Q: A lone tyrosine sits among the helices of the binding site on this target, a DUF5076 domain-containing protein from Pseudomonadota.

The target sequence: MASPIEHNDQGEESLQALRLILAAWDEGEETGVAPEMMAYAALFTALSDLIDIYGEDAVASLARGLEQRVRHGEFTMMQTRQ

The starting minibinder, 88 residues long: SRRRRMIRAIKLFAFQTEAQVLLQGQARGLPELAEEVVEEVREEADEAIEEYLRVSARGLGDEEEEEAEEAILQSLARKFGALLARVN

A model of the two together, with the target as the first chain:
């Protein structure tokens, strides 16, 4: 189904979600919320929502892959905001 | 730092897209296609970081850099949207 129907809406929606998350972290920093508290809350919410959509098996498979990505430094920015 | 924040934003956007590709690919029974698309997402993110670093290295005009940052993210949104459609 190589429809001319554009799926750029998913890309734009993903960008909107990105901006909302970054703005929330900026607001937490400005108001003194510890960044790890934002991270704990986000992690539970993300896992719960993805499980509702895709099921536990799919999300567990994604999670299983994350260990090596963490150990390879994919999420390490080499500088901290502290 | 503005540079660190922009690189983090690009990497976050790529992670969002990769996760969605992997989950949708599994849901559609297309894990091999999803892995191929993930590699394309990573390539596009790397290219976007390189382009940002070139713009940042010119270092003049905060307004011009901000415009370039926005253009980079919007270009990624279009490219990632097209890549997501391949596993949808």
């Amino acid at each position: 189904m190589a429809s001319p129907i554009e799926h750029n809406d998913q890309g734009e929606e993903s960008l909107q979600a990105l901006r909302l998350i970054l703005a929330a972290w900026d607001e937490g920093e400005e108001t003194g919320v510890a960044p790890e508290m934002m991270a704990y809350a986000a992690l539970f919410t993300a896992l719960s929502d993805l499980i509702d959509i895709y099921g536990e098996d799919a999300v567990a498979s994604l999670a299983r892959g994350l260990e090596q990505r963490v150990r390879h430094g994919e999420f390490t920015m080499m500088q901290t905001r502290q | 730092s503005r540079r660190r924040r922009m690189i983090r934003a690009i990497k976050l956007f790529a992670f969002q897209t990769e996760a969605q590709v992997l989950l949708q690919g599994q849901a559609r029974g297309l894990p091999e296609l999803a892995e191929e698309v993930v590699e394309e997402v990573r390539e596009e993110a790397d290219e976007a970081i390189e382009e940002y670093l070139r713009v940042s290295a010119r270092g003049l005009g905060d307004e011009e850099e901000e415009e370039a940052e926005e253009a980079i993210l919007q270009s990624l949104a279009r490219k990632f949207g097209a890549l997501l459609a391949r596993v949808n």

How do they meet?

A: The structures and binding effects here are all computed, and experiments would be needed to confirm them. The binder's first helix lies along target residues including Leu18, Leu62, Phe75 and that tyrosine, Tyr54. Its third helix reaches the target's His7 and Leu15.

Q: The first round changes the binder's arginine 78 to tyrosine. What happens?

A: Predicted binding is essentially unchanged. In the third helix, Arg78 only grazes the target's Asn8, and the tyrosine brushes Asn8 and His7. The starting design remains the parent sequence, the best so far, on which each round builds.

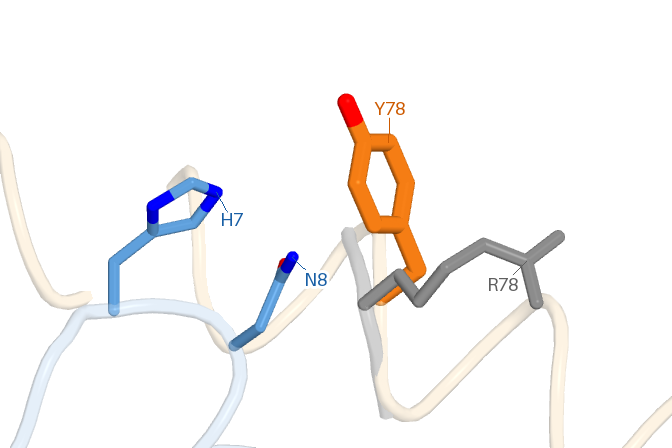
Arginine 78 to tyrosine near target His7 and Asn8, with the old side chain gray, the new one orange and target residues blue. The close-ups each come from a single predicted structure, whose polar contacts are dashed; the description keeps to bonds found in a majority of the models.

Q: What about serine 1 to arginine with leucine 84 to phenylalanine?

A: Predicted binding holds level, so neither is kept. Binder position 1 has no lasting contact either way. Phe84 rests against the target's Gln10, which leucine merely skims, and the binder's Gln20 gains a hydrogen bond to target Ser14, without evident benefit.

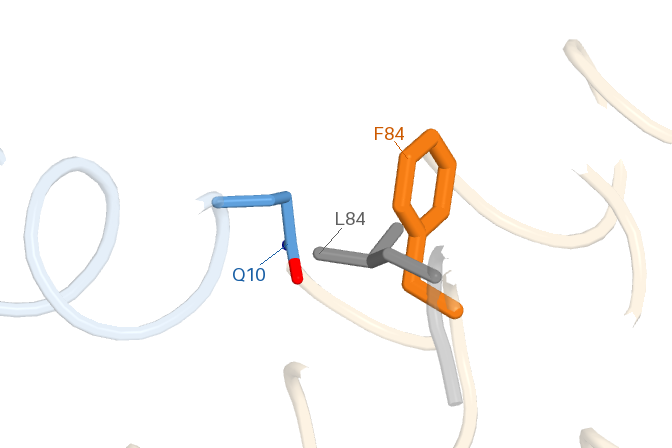
Leucine 84 to phenylalanine beside target Gln10.

Q: And glycine 81 to arginine?

A: This is predicted to diminish binding sharply. Gly81, in the third helix, lies just within reach of the target's His7, Asn8 and Gly11. With arginine, the binder cannot be placed reliably, probably because a long side chain has no room there.

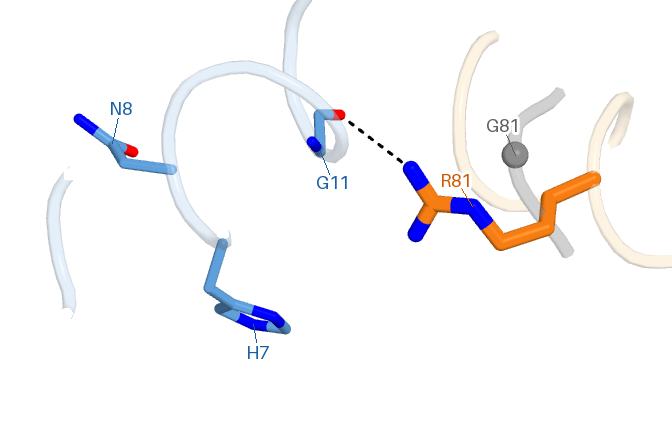
Glycine 81 to arginine near target His7, Asn8 and Gly11.

Q: Phenylalanine 13 to tyrosine, together with alanine 77 to arginine?

A: The result is a poorer predicted binder. Phe13, in the first helix, nestles against the target's Ser14, Leu15 and Leu18, and tyrosine loses Ser14. Arg77 keeps alanine's contact with target Leu15, adding Gly11 and a salt bridge to Glu12. Either the new hydroxyl or arginine's bulk could outweigh that bridge.

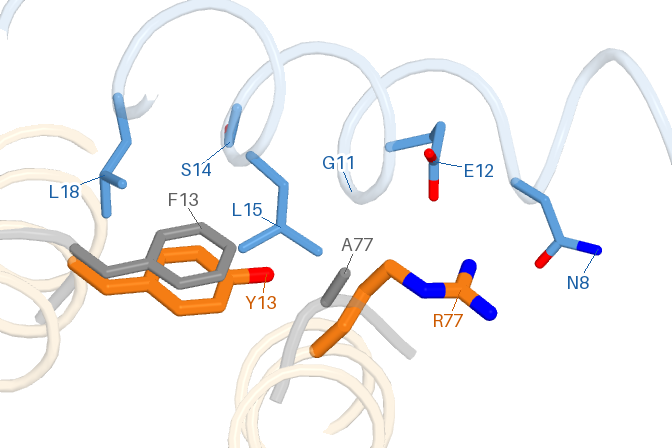
Phenylalanine 13 to tyrosine and alanine 77 to arginine, with target Gly11, Glu12, Ser14, Leu15 and Leu18.

Q: Suppose phenylalanine 13 to tyrosine comes with lysine 11 to arginine instead?

A: That pair is also predicted to diminish binding. Lys11 originally leans on the target's Met77, but the variant's placement is too uncertain to read contacts. Tyr13 is common to both setbacks, suggesting that its hydroxyl suits the leucine patch badly, though it never appears alone.

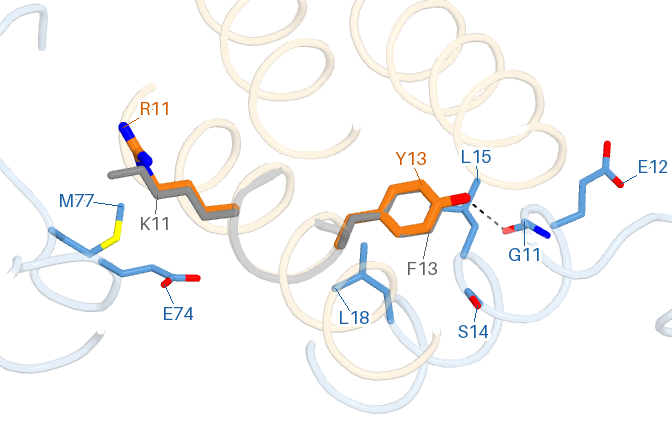
Phenylalanine 13 to tyrosine and lysine 11 to arginine, with target Ser14, Leu15, Leu18 and Met77.

Q: What does alanine 82 to valine do?

A: It makes no appreciable difference to predicted binding. Ala82 hardly reaches the target's Asn8, and valine has no consistent partner, although the binder's Gln16 settles against target Ser14. The parent sequence stands.

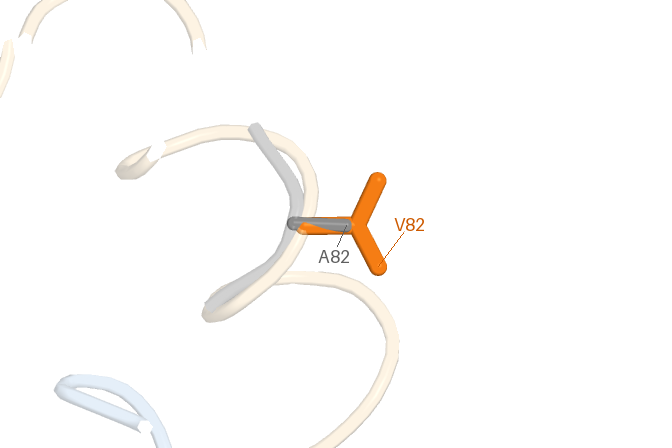
Alanine 82 to valine, with no target residue close enough to draw.

Q: Next, phenylalanine 13 to alanine and phenylalanine 15 to lysine?

A: They give a much poorer predicted binder, with no dependable binding arrangement. Phe13 loses its ring, as does Phe15, which lies against the target's Leu66, Arg69 and Phe75. Removing both probably strips away much of the buried hydrophobic surface, though their shares cannot be separated.

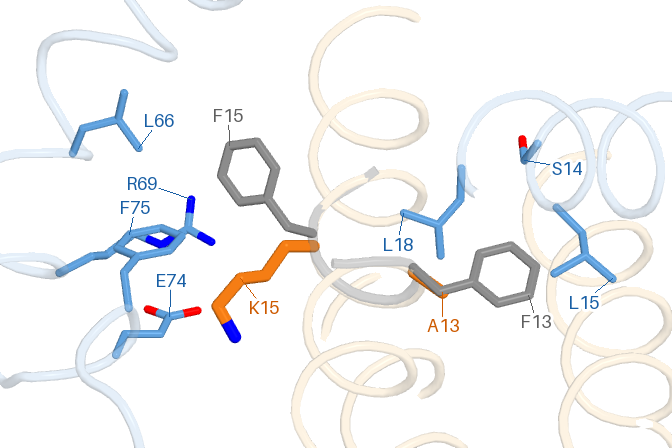
Phenylalanine 13 to alanine and phenylalanine 15 to lysine, with target Leu15, Leu18, Leu66, Arg69 and Phe75.

Q: How about glutamine 16 to phenylalanine with leucine 23 to asparagine?

A: Together they are predicted to diminish binding greatly. In the parent sequence, Gln16 hydrogen-bonds to the backbone of target Ser14, and Leu23 fills a hollow formed by the target's Leu50, Tyr54, Ala58 and Leu62. The variant has no trustworthy placement. Polar asparagine seems ill suited to that hollow, but Phe16 may also crowd the interface.

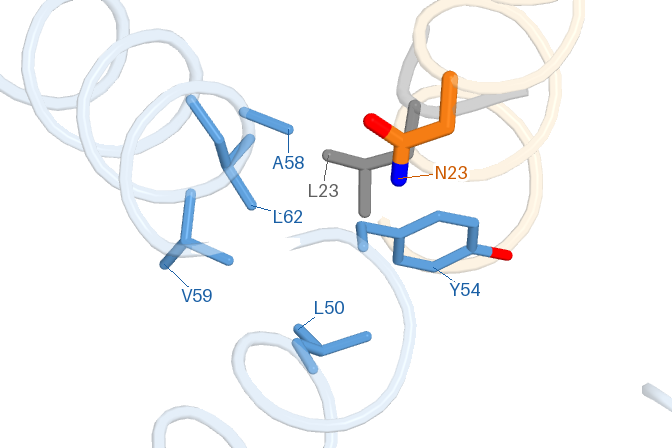
Leucine 23 to asparagine among target Leu50, Tyr54, Ala58 and Leu62.

Q: Glutamine 74 to methionine, plus glycine 81 to asparagine?

A: This variant is a poorer predicted binder. Position 74 skims the target's Leu15 either way. Asn81 adds target Gln10 to glycine's faint contacts, while the binder's Ala77 comes away from Leu15. A side chain at 81 may prop the third helix off the target, consistent with the arginine result.

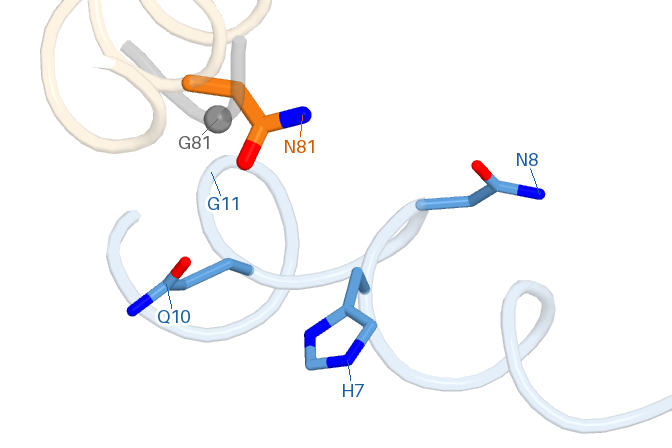
Glycine 81 to asparagine near target His7, Asn8, Gln10 and Gly11.

Q: What comes of glutamine 16 to isoleucine?

A: Predicted binding stays about where it was, and the substitution is dropped. Isoleucine trades the hydrogen bond to target Ser14 for hydrophobic contact with Leu18, and the binder's Arg42 gains a salt bridge to target Glu74. Gains and loss may cancel.

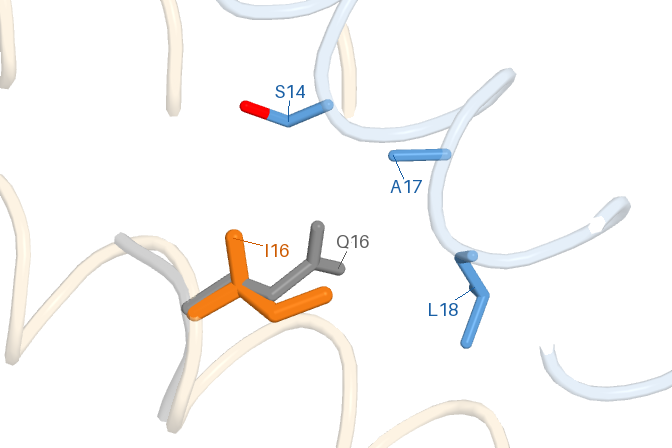
Glutamine 16 to isoleucine beside target Ser14, Ala17 and Leu18.

Q: And glutamine 16 to methionine?

A: This is predicted to boost binding substantially. Methionine also gives up the hydrogen bond, but lies against both Ser14 and Leu18 of the target. Its flexible, unbranched chain plausibly follows this surface better than isoleucine does. Although the binder's Arg8 loses touch with target Met77, this becomes the parent sequence.

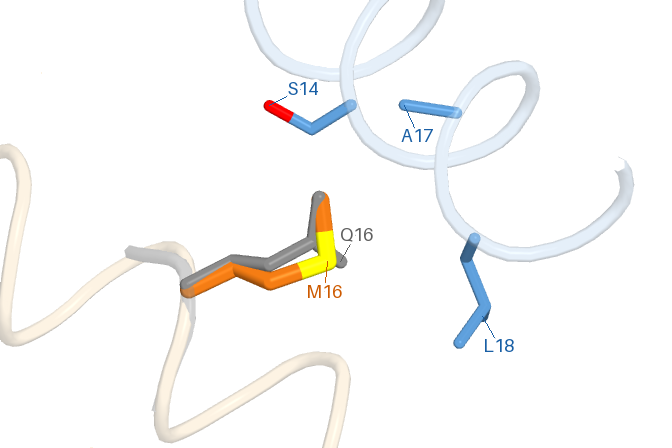
Glutamine 16 to methionine beside target Ser14, Ala17 and Leu18.

Q: Now phenylalanine 13 to tryptophan with leucine 23 to valine?

A: A far poorer predicted binder results. Trp13 only grazes the target's Ser14 and Leu18, and Val23 keeps just Tyr54 from leucine's hollow. The binder's Gln26 leaves target Ala58, while its Phe80 meets target Gln10, Gly11 and Ser14. One substitution looks too large and the other too small.

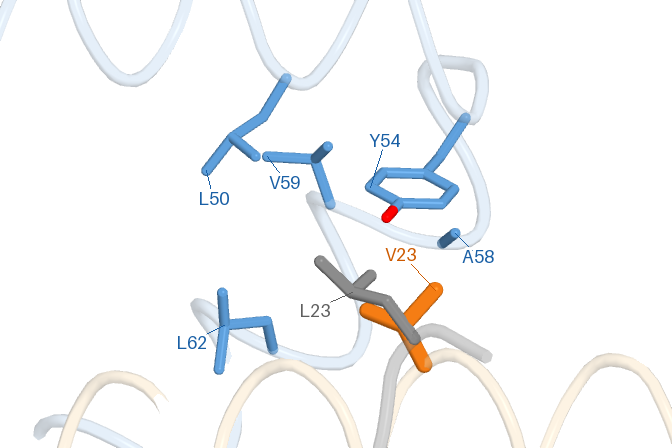
Leucine 23 to valine among target Leu50, Tyr54, Ala58 and Leu62.

Q: What about glutamate 70 to asparagine and asparagine 88 to alanine?

A: These are predicted to boost binding, and both join the parent sequence. Glu70's salt bridge to target Arg19 fades to a faint touch, and Ala88, at the binder's tip, newly brushes target Gln10. The binder's Gln20 gains a hydrogen bond to Gln10, and its Arg8 replaces Lys11 against target Met77. These contacts do not clearly explain the gain.

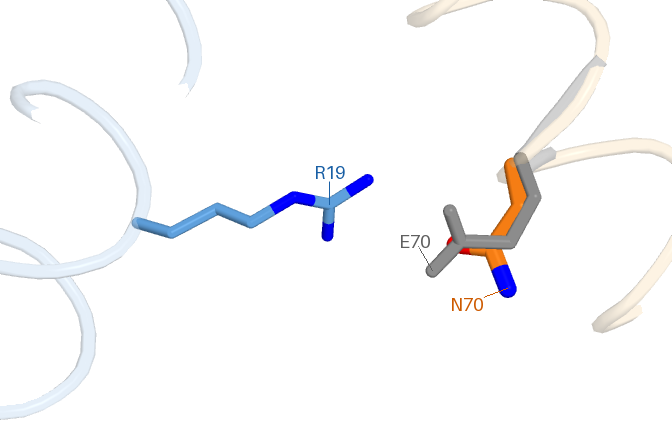
Glutamate 70 to asparagine near target Arg19.

Q: Leucine 22 to arginine, along with leucine 53 to glutamate?

A: The pair is predicted to diminish binding. Leu22 lightly touches the target's Leu62, whereas Arg22 sits near the target's Arg69, where like charges may repel. Position 53, in the second helix, stays clear of the target. The binder's Arg5 regains a salt bridge to target Asp26, but its Arg8 and Gln24 lose target Met77 and Tyr54, respectively.

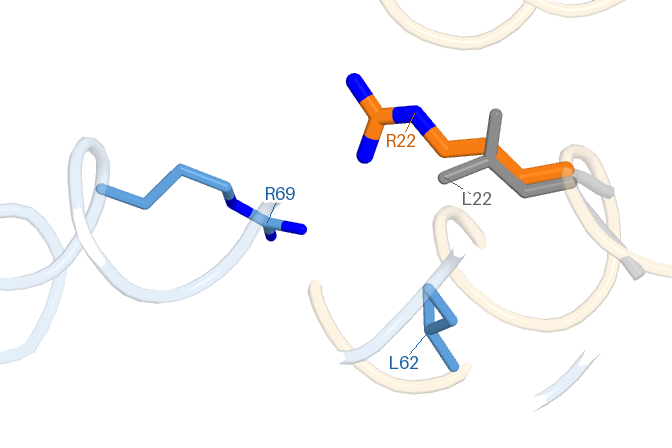
Leucine 22 to arginine near target Leu62 and Arg69.

Q: How do phenylalanine 15 to tryptophan and alanine 85 to glutamate fare?

A: They make a much poorer predicted binder. Trp15 keeps the target's Leu66 and Phe75 but loses Arg69. Ala85 has no persistent contact in this parent sequence, while Glu85 presses against target His7. Either could be responsible.

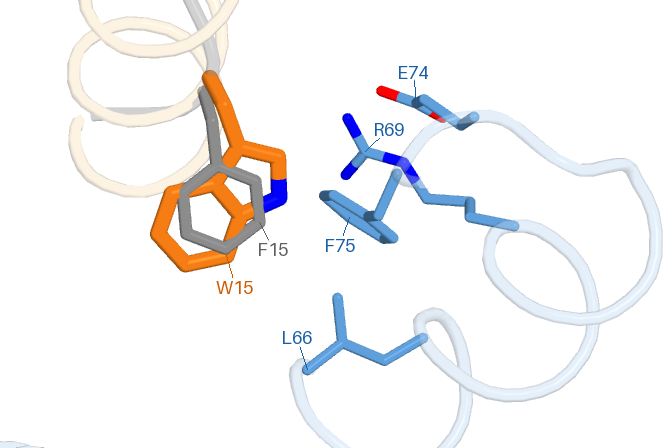
Phenylalanine 15 to tryptophan among target Leu66, Arg69, Glu74 and Phe75.

Q: And phenylalanine 15 to tryptophan with glutamine 24 to arginine?

A: This is a better predicted binder and becomes the parent sequence. Trp15 leaves the target's Leu66 and Arg69, resting on Glu74 and Phe75 and hydrogen-bonding to Glu74. Arg24 keeps glutamine's contact with target Tyr54 and hydrogen-bonds to Gln10, which the binder's Gln20 releases. The binder's Leu12 and Met16 lose target Leu22 and Leu18, respectively. Tryptophan can evidently be accommodated, casting suspicion on Glu85 in the previous round, though neither substitution here earns sole credit.

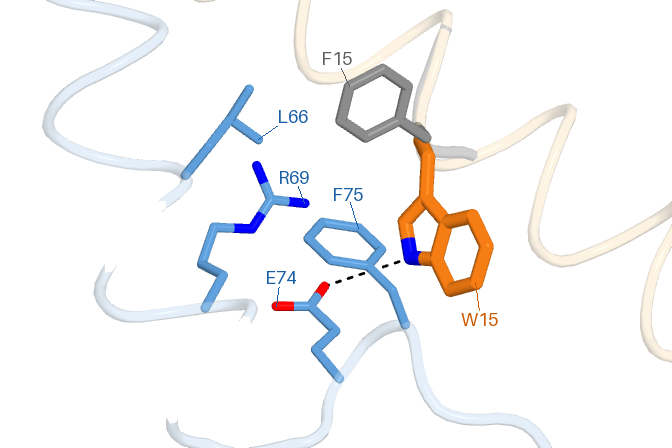
Phenylalanine 15 to tryptophan beside target Leu66, Arg69, Glu74 and Phe75.

Q: What does arginine 4 to aspartate do?

A: It is predicted to diminish binding. Arg4 skims the target's loop at Met77, Gln79 and Thr80. Aspartate loses these contacts, and the binder's Leu84 slips off target Gln10. Arginine's reach or charge may matter more than such light contacts suggest.

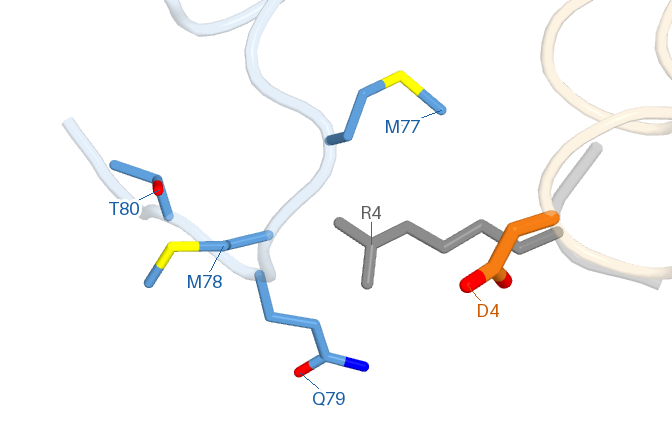
Arginine 4 to aspartate near target Met77, Gln79 and Thr80.

Q: Leucine 23 to methionine with leucine 84 to lysine?

A: The combination is predicted to diminish binding markedly. Met23 exchanges the target's Leu50 for Val59, while Lys84 stays against target Gln10 and adds hydrogen bonds to its backbone and to Ser14. The binder's Met16 regains target Leu18, but its Ala19 and Ala77 lose target Leu62 and Glu12, respectively. The new bonds apparently cannot make up for the altered fit.

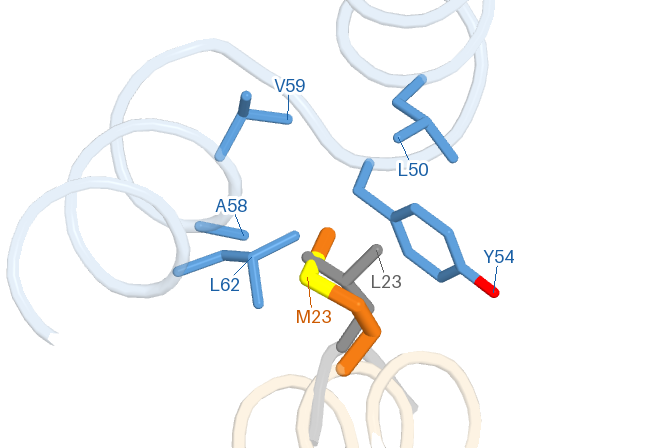
Leucine 23 to methionine among target Leu50, Tyr54, Ala58, Val59 and Leu62.

Q: And arginine 5 to glutamine with leucine 23 to isoleucine?

A: That yields a poorer predicted binder. Gln5 forfeits the salt bridge to target Asp26, and Ile23 holds the target's Tyr54 and Ala58 but misses Leu50 and Leu62. Either loss could matter, despite a new hydrogen bond from the binder's Gln20 to target Ser14.

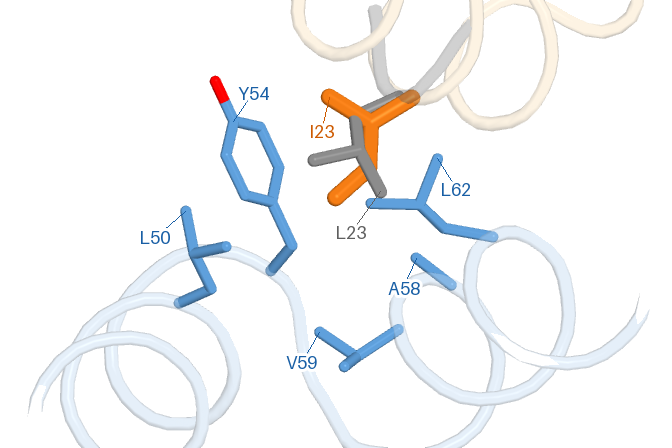
Leucine 23 to isoleucine among target Leu50, Tyr54, Ala58 and Leu62.

Q: Which design comes out best overall?

A: The one carrying Trp15, Met16, Arg24, Asn70 and Ala88. It is a far better predicted binder than the start, with a confidently modelled interface.

Its sequence: SRRRRMIRAIKLFAWMTEAQVLLRGQARGLPELAEEVVEEVREEADEAIEEYLRVSARGLGDEEEEEAENAILQSLARKFGALLARVA

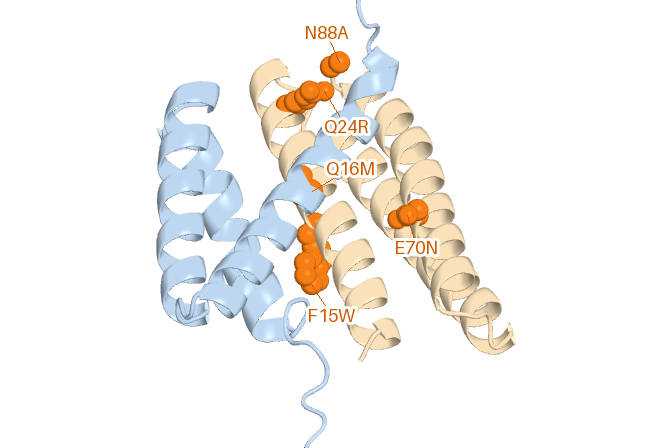
The whole final complex, with the target pale blue, the binder pale orange and side chains that differ from the start as orange spheres.

Q: So what does this target want from a binder?

A: The predictions favor a largely hydrophobic face on the first helix: Phe13 against the target's Leu15 and Leu18, an aromatic ring at 15 against target Phe75, flexible Met16 over target Ser14, and Leu23 in the hollow beside target Tyr54. Met16 is the only gain traceable to a single substitution. Every variant replacing Phe13 or Leu23 is a poorer predicted binder, although each carries a second change.

Around that core, they favor binder arginines: at 4 near the target's loop, at 5 facing target Asp26 and, alongside Trp15, at 24 reaching target Gln10. The third helix seems to need small residues where it approaches closely, especially Gly81 and perhaps Ala77 and Ala85. The predictions argue against bulk there and, more tentatively, against positive charge at 22 near target Arg69, or adding polar contacts at the expense of the hydrophobic fit.